Editing a minibinder against TniQ

The target is the TniQ protein of Plasticicumulans, or possibly one domain of it.

Target sequence: MNNVVQHLVAADVPPADVDALAARLRAWLLAEGIIAAELSACVPDGLGHAPGPRCARAVGADDIALARLHRQSLNGVALRCGRMVYDCGQLGAAFCPHCGHVLHAAGDPRWFDALEQWLVEGGAGRLACTQCLLEAPLPQWQHEPPLGFGCLGLSFWNWPPLAPAFVDELVTLLGARLLRIGEG

Starting binder sequence: MVEAEIEAIRQAEKDIYRAIIRSAKDALRRGNNRRNAMDDYTQIIRLVNAVSDVLEAIIEAIEEEERRRRR

All structures and effects on binding described here are computed, and none has been tested by experiment.

The first step puts arginine in place of the binder's Lys14. Carrying this edit, the binder is predicted to attach about as firmly as before. Lys14, in helix 1, only grazes the target's Val120, and arginine preserves its charge, but the variant's placement is too uncertain to interpret. The starting design remains the template, the best design so far, on which the next edit is made.

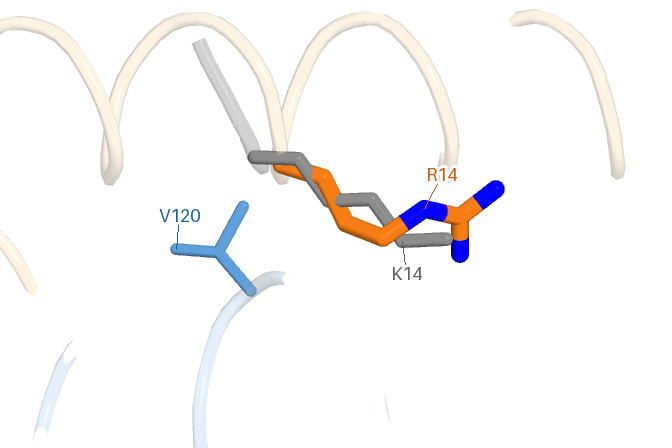
Arginine in place of Lys14 near Val120, with the old side chain gray, the new one orange and target residues blue. Here and below, any dashes link polar atoms that lie close in one sampled model; the description keeps to bonds found in a majority of the models.

The next step puts aspartate in place of Met38 and histidine in place of Arg46, both in binder helix 2. The predicted verdict is stabilizing for binding. Met38 rests on the target's Leu91 and Ala106, which the shorter aspartate only brushes. Arg46 hardly reaches the target's Asp45, whereas histidine hydrogen-bonds to its Asp87 and lies against Gly89. That bond may help, although the two edits cannot be judged separately. Both enter the template.

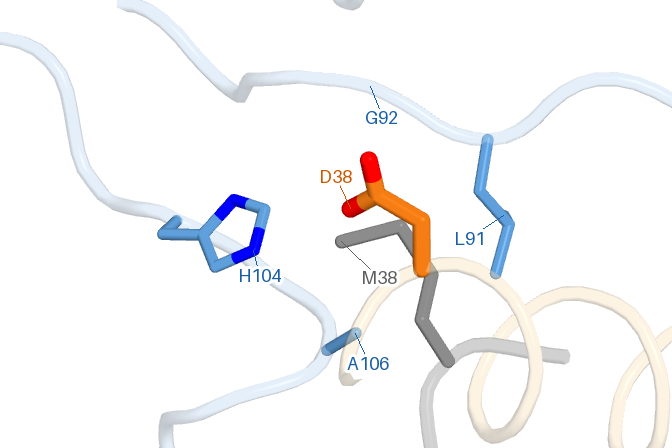
Aspartate in place of Met38, with the target's Leu91, Gly92, His104 and Ala106.

Leucine in place of the binder's Ala37 lowers predicted binding. Alanine, in helix 2, sits against the target's Ala106, and leucine extends the contact to Gly107. The added contact does not explain the loss, though a bulky side chain may fit poorly so near the target's backbone. Alanine stays.

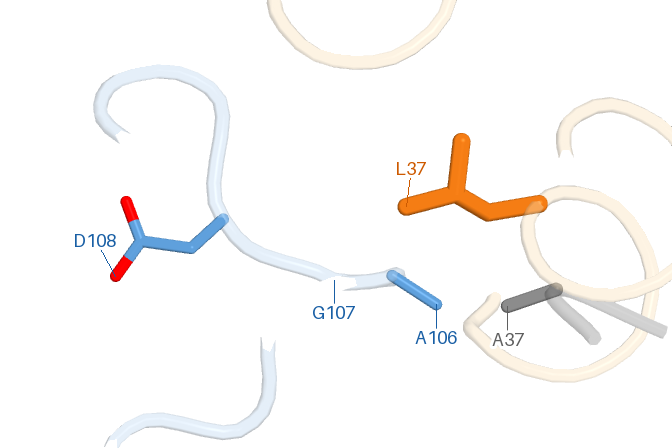
Leucine in place of Ala37 beside the target's Ala106, Gly107 and Asp108, with the old binder laid onto the new pose.

According to the structural model, lysine in place of Arg22 together with aspartate in place of Ile44 decreases binding. The binder's Arg22 forms a salt bridge with the target's Glu116, and its Ile44 lightly touches the target's Phe112. The variant has no reliable pose. Lysine conserves the charge, so a carboxylate near the aromatic ring is the likelier culprit, but this is unproven. Neither edit is kept.

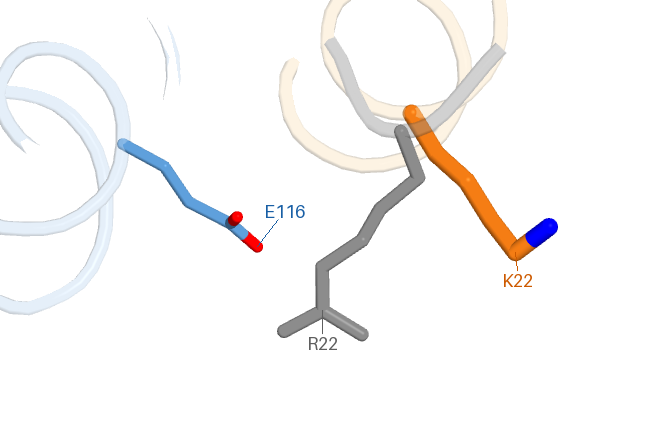
Lysine in place of Arg22, with the target's Glu116.

With glutamate in place of the binder's Ile45, predicted binding turns sharply downward. Isoleucine, in helix 2, packs against the target's Trp111, and the variant cannot be placed with confidence. Burying a charge against an aromatic ring costs it the surrounding water, which plausibly accounts for the loss. The template retains Ile45.

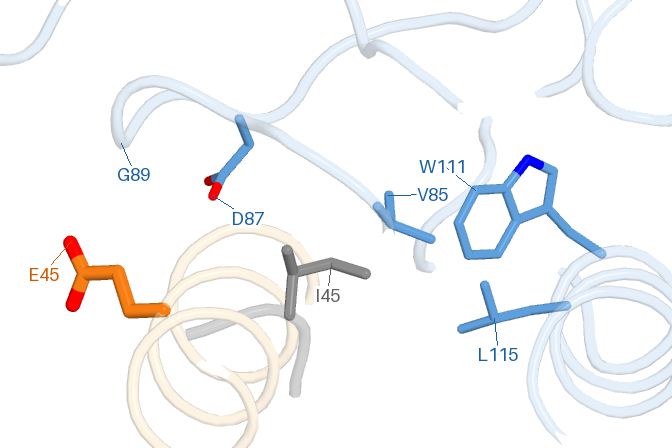
Glutamate in place of Ile45, laid onto the earlier pose, among the target's Val85, Asp87, Gly89, Trp111 and Leu115.

Carrying methionine in place of Tyr17, the binder is expected to attach more firmly. Tyrosine, in helix 1, lies on the target's Met84 and Leu119, while methionine touches only Leu119. Elsewhere, the binder's Asn49 now meets Met84 and hydrogen-bonds to the backbone of Val85, and its Arg18 forms a salt bridge with the target's Glu121. The slimmer side chain may let both helices settle more closely. Met17 joins the template.

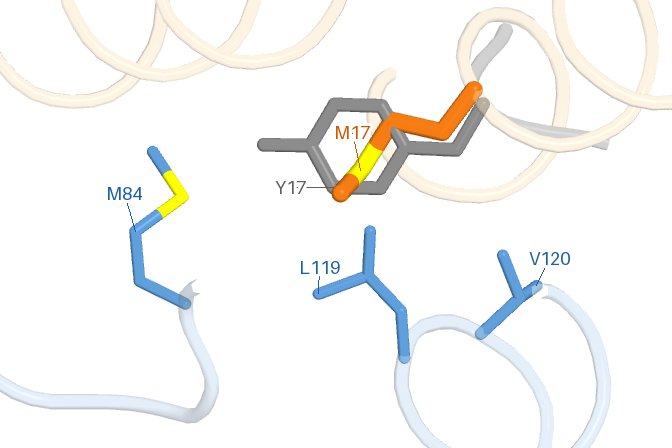
Methionine in place of Tyr17, with the target's Met84, Leu119 and Val120.

For glycine in place of the binder's Ala50, the computed verdict is destabilizing for binding. Both residues make only a glancing contact with the target's Asp45, so the interface offers no explanation. Glycine favors a flexible backbone and may loosen helix 2. The edit is dropped.

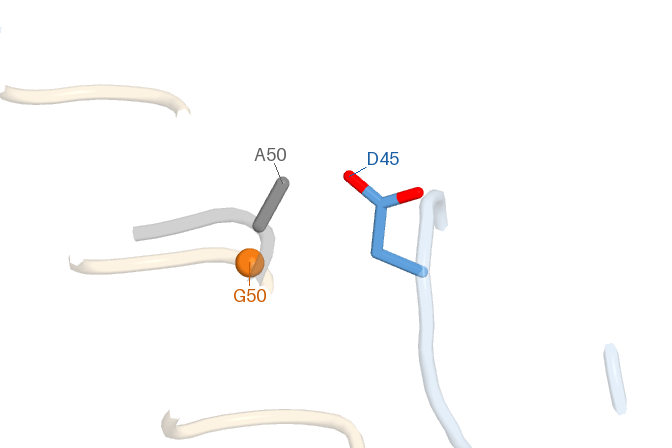
Glycine in place of Ala50, with the target's Asp45.

Glutamate in place of the binder's Ser52 greatly lowers predicted binding. Serine, in helix 2, hydrogen-bonds to the target's Arg80. Glutamate might seem a natural partner for arginine, yet it lies against the nonpolar Met84 instead, and the binder's Ile45 loses touch with the target's Asp87. A long, charged side chain appears ill suited to this spot, and the template is unchanged.

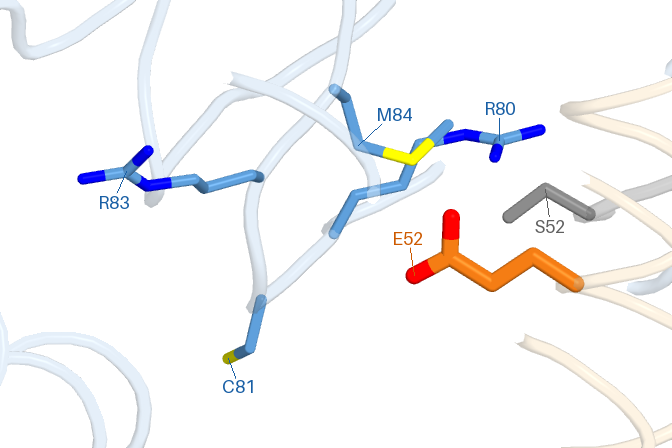
Glutamate in place of Ser52, with the target's Arg80, Cys81, Arg83 and Met84.

According to the model, methionine in place of the binder's Tyr41 increases binding. Both side chains reach from helix 2 to the target's Ala106 and Phe112, but in the variant the binder's Asp38 also hydrogen-bonds to the target's His104. Flexible methionine may cover the same surface while leaving its neighbors more room than a rigid ring does. Met41 is carried forward.

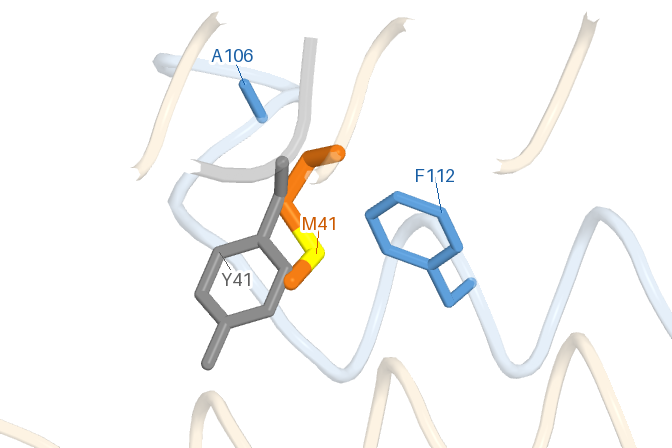
Methionine in place of Tyr41, with the target's Ala106 and Phe112.

With aspartate in place of Lys25 and asparagine in place of Met41, predicted binding shows no clear movement. The binder's Lys25 packs on the target's Phe112 and forms salt bridges with Asp113 and Glu116. Aspartate forfeits these, touches Pro109 and brings a like charge close to Asp113. Asparagine keeps methionine's contacts and adds a hydrogen bond to the backbone of the target's Ala106. A gain may be offsetting a loss, but neither edit is tested alone. The template stands.

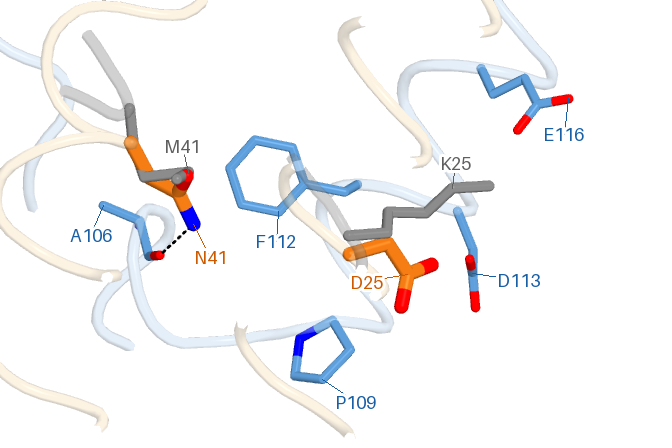
Aspartate in place of Lys25 and asparagine in place of Met41, with the target's Ala106, Pro109, Phe112, Asp113 and Glu116.

Carrying leucine in place of Thr42 and threonine in place of Ser52, the binder is predicted to attach more firmly. Thr42 touches the target's Gln90 and hydrogen-bonds to the backbone of Leu91, whereas leucine gives up the bond and spreads across Asp87, Gly89 and Gln90. Ser52 by now only skims the target's Met84, while threonine, with its extra methyl group, nestles against Gly82 and Met84. The binder's Val48 also gains contact with the target's Leu119. Broader packing along helix 2 is a plausible cause, with the credit undivided between the edits. Both pass into the template.

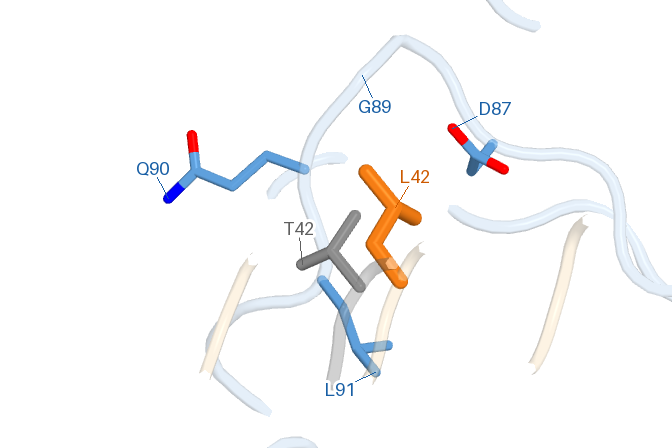
Leucine in place of Thr42, with the target's Asp87, Gly89, Gln90 and Leu91.

For arginine in place of the binder's Ala50, the predicted verdict is neutral. Alanine has no lasting target contact in this template, and arginine reaches the target's Asp45 without forming a salt bridge. Unlike glycine, both residues suit a helix, which may be what matters at this position. The edit is not adopted.

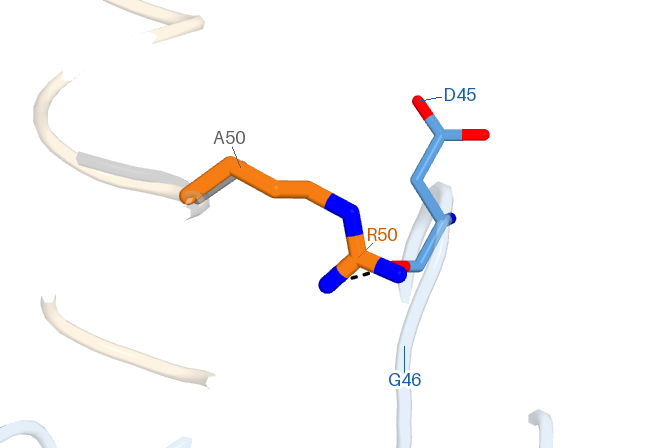
Arginine in place of Ala50, with the target's Asp45 and Gly46.

Glutamine in place of both Lys25 and Ala37 of the binder lowers predicted binding. Gln25 stays on the target's Phe112 and hydrogen-bonds to the backbone of Pro109, but cannot form lysine's salt bridges. Gln37 brushes the target's His104, Ala106 and Gly107, where alanine now makes no steady contact. The binder's Ile21 and Ala24 also slip off Phe112. Lost charge or added bulk could be responsible, and both edits are discarded.

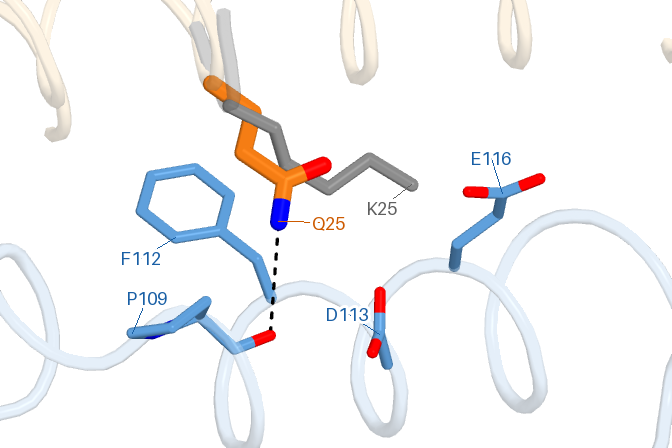
Glutamine in place of Lys25, with the target's Pro109, Phe112, Asp113 and Glu116.

According to the model, glutamine in place of Lys25 combined with glycine in place of Arg34 decreases binding by a wide margin. Gln25 trades the salt bridges for hydrogen bonds to the target's Asp113 and the Pro109 backbone, and the binder's Ala24 and Leu28 lose contact with the target's Phe112. Position 34, in the binder's loop, holds no steady target contact with either residue, though glycine could slacken the link between the helices. Both Gln25 variants fare poorly, but the near-neutral Asp25 variant cautions against blaming the lost salt bridges alone. The template keeps Lys25 and Arg34.

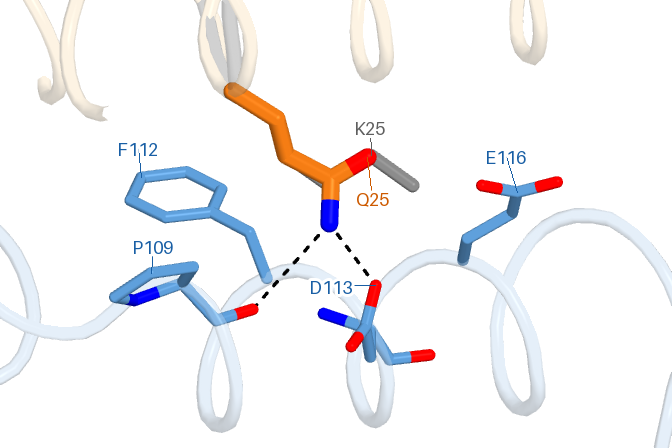
Glutamine in place of Lys25, beside the target's Pro109, Phe112, Asp113 and Glu116.

With histidine in place of the binder's Arg22, predicted binding moves neither up nor down appreciably. Arginine's salt bridge to the target's Glu116 becomes a hydrogen bond to the same residue, suggesting that a donor serves here about as well as a full charge. Arg22 remains.

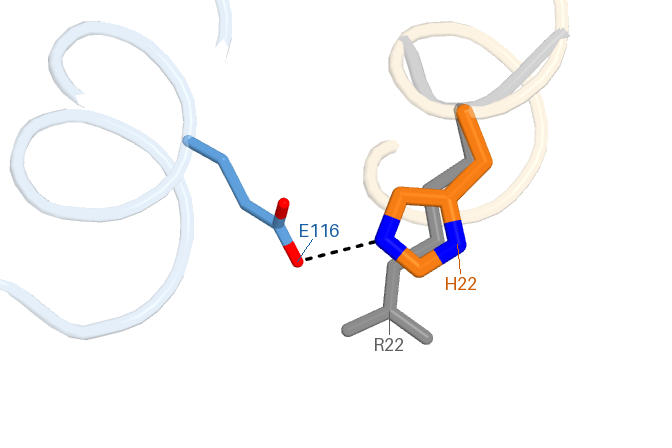
Histidine in place of Arg22, with the target's Glu116.

Carrying valine in place of Leu28 and arginine in place of Ala50, the binder is expected to attach less firmly. Leu28, in helix 1, covers the target's Gly107, Pro109 and Phe112. Valine keeps these contacts and adds Asp108, but the binder's Lys25 loses its salt bridge to the target's Glu116. Arg50 again touches the target's Asp45. Since that edit alone is neutral on this template, suspicion falls on valine, which is shorter and less suited to a helix. Neither edit is retained.

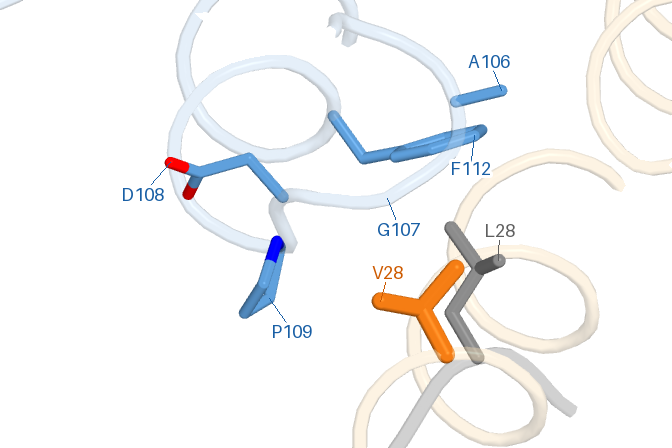
Valine in place of Leu28, with the target's Ala106, Gly107, Asp108, Pro109 and Phe112.

For glutamate in place of the binder's Ala27, the computed verdict is neutral for binding. Neither residue has a steady target contact from this position in helix 1, so the charge probably stays in water, where it costs little. The template keeps alanine.

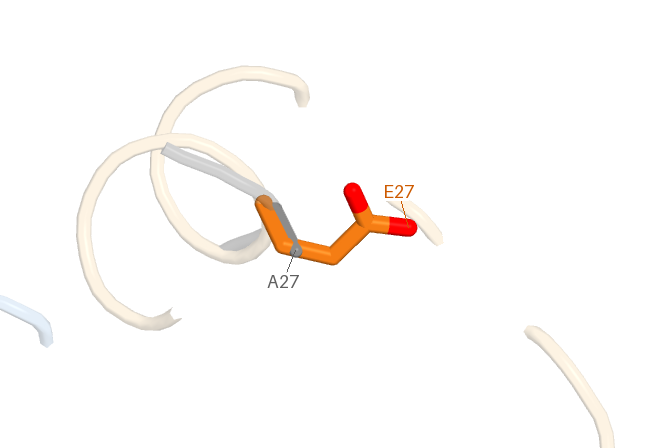
Glutamate in place of Ala27, with no target residue near enough to be drawn.

Leucine in place of the binder's Ile21 keeps predicted binding roughly steady. Isoleucine packs on the target's Phe112, Leu115 and Glu116, and leucine on Glu116 alone. The binder's Met17 regains the target's Leu119, while its Arg18 loses a salt bridge and its Ala24 leaves Phe112. The contacts do not explain why these losses cost so little, although the side chain remains nonpolar and equal in size. Ile21 stays.

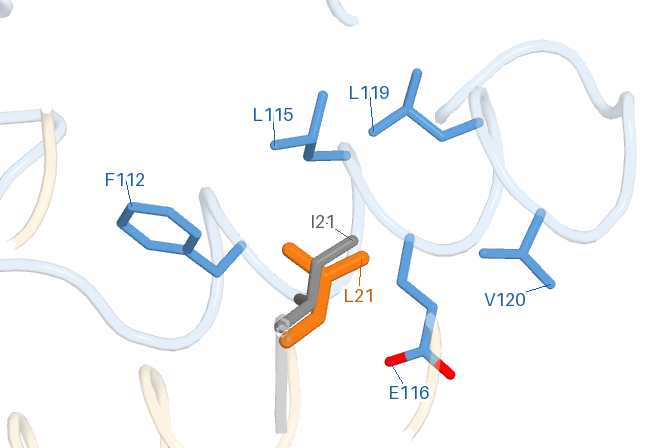
Leucine in place of Ile21, with the target's Phe112, Leu115, Glu116, Leu119 and Val120.

The best design overall is the template carrying Met17, Asp38, Met41, Leu42, His46 and Thr52. It is predicted to bind far better than the starting design, and its interface is modeled with confidence.

Final binder sequence: MVEAEIEAIRQAEKDIMRAIIRSAKDALRRGNNRRNADDDMLQIIHLVNAVTDVLEAIIEAIEEEERRRRR

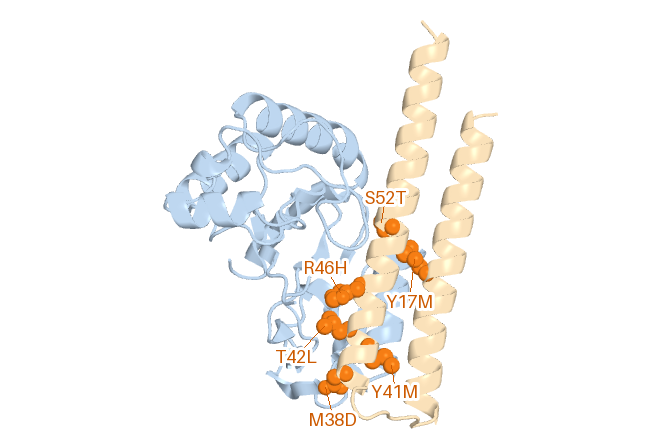
The final complex, with the target pale blue, the binder pale orange and the side chains that differ from the start as orange spheres.

Against this target, the predictions favor a largely nonpolar center with polar partners around it. The binder's Ile21, Ala24, Leu28 and Met41 surround the target's Phe112, while its Ile45 covers Val85 and Trp111 and its Val48 meets Leu119. Methionine is preferred to tyrosine at binder positions 17 and 41. Leucine at 42 and threonine at 52, favored as a pair, extend the packing to the target's Asp87 to Gln90 loop and to Met84.

The target's acidic Asp113, Glu116 and Glu121 are met by the binder's Arg18, Arg22, Lys25 and Arg29, with histidine tolerated at 22. Along helix 2, the favored design pairs its Asp38 with the target's His104, His46 with Asp87, Asn49 with the Val85 backbone and Asp53 with Arg80. Binder positions 27 and 50 tolerate the charged residues tried there.

The predictions argue most strongly against glutamate at binder positions 45 and 52, and also against leucine at 37 and glycine at 50. Aspartate at 44, glutamine at 25 or 37, valine at 28 and glycine at 34 call for caution, though each is seen only alongside another edit.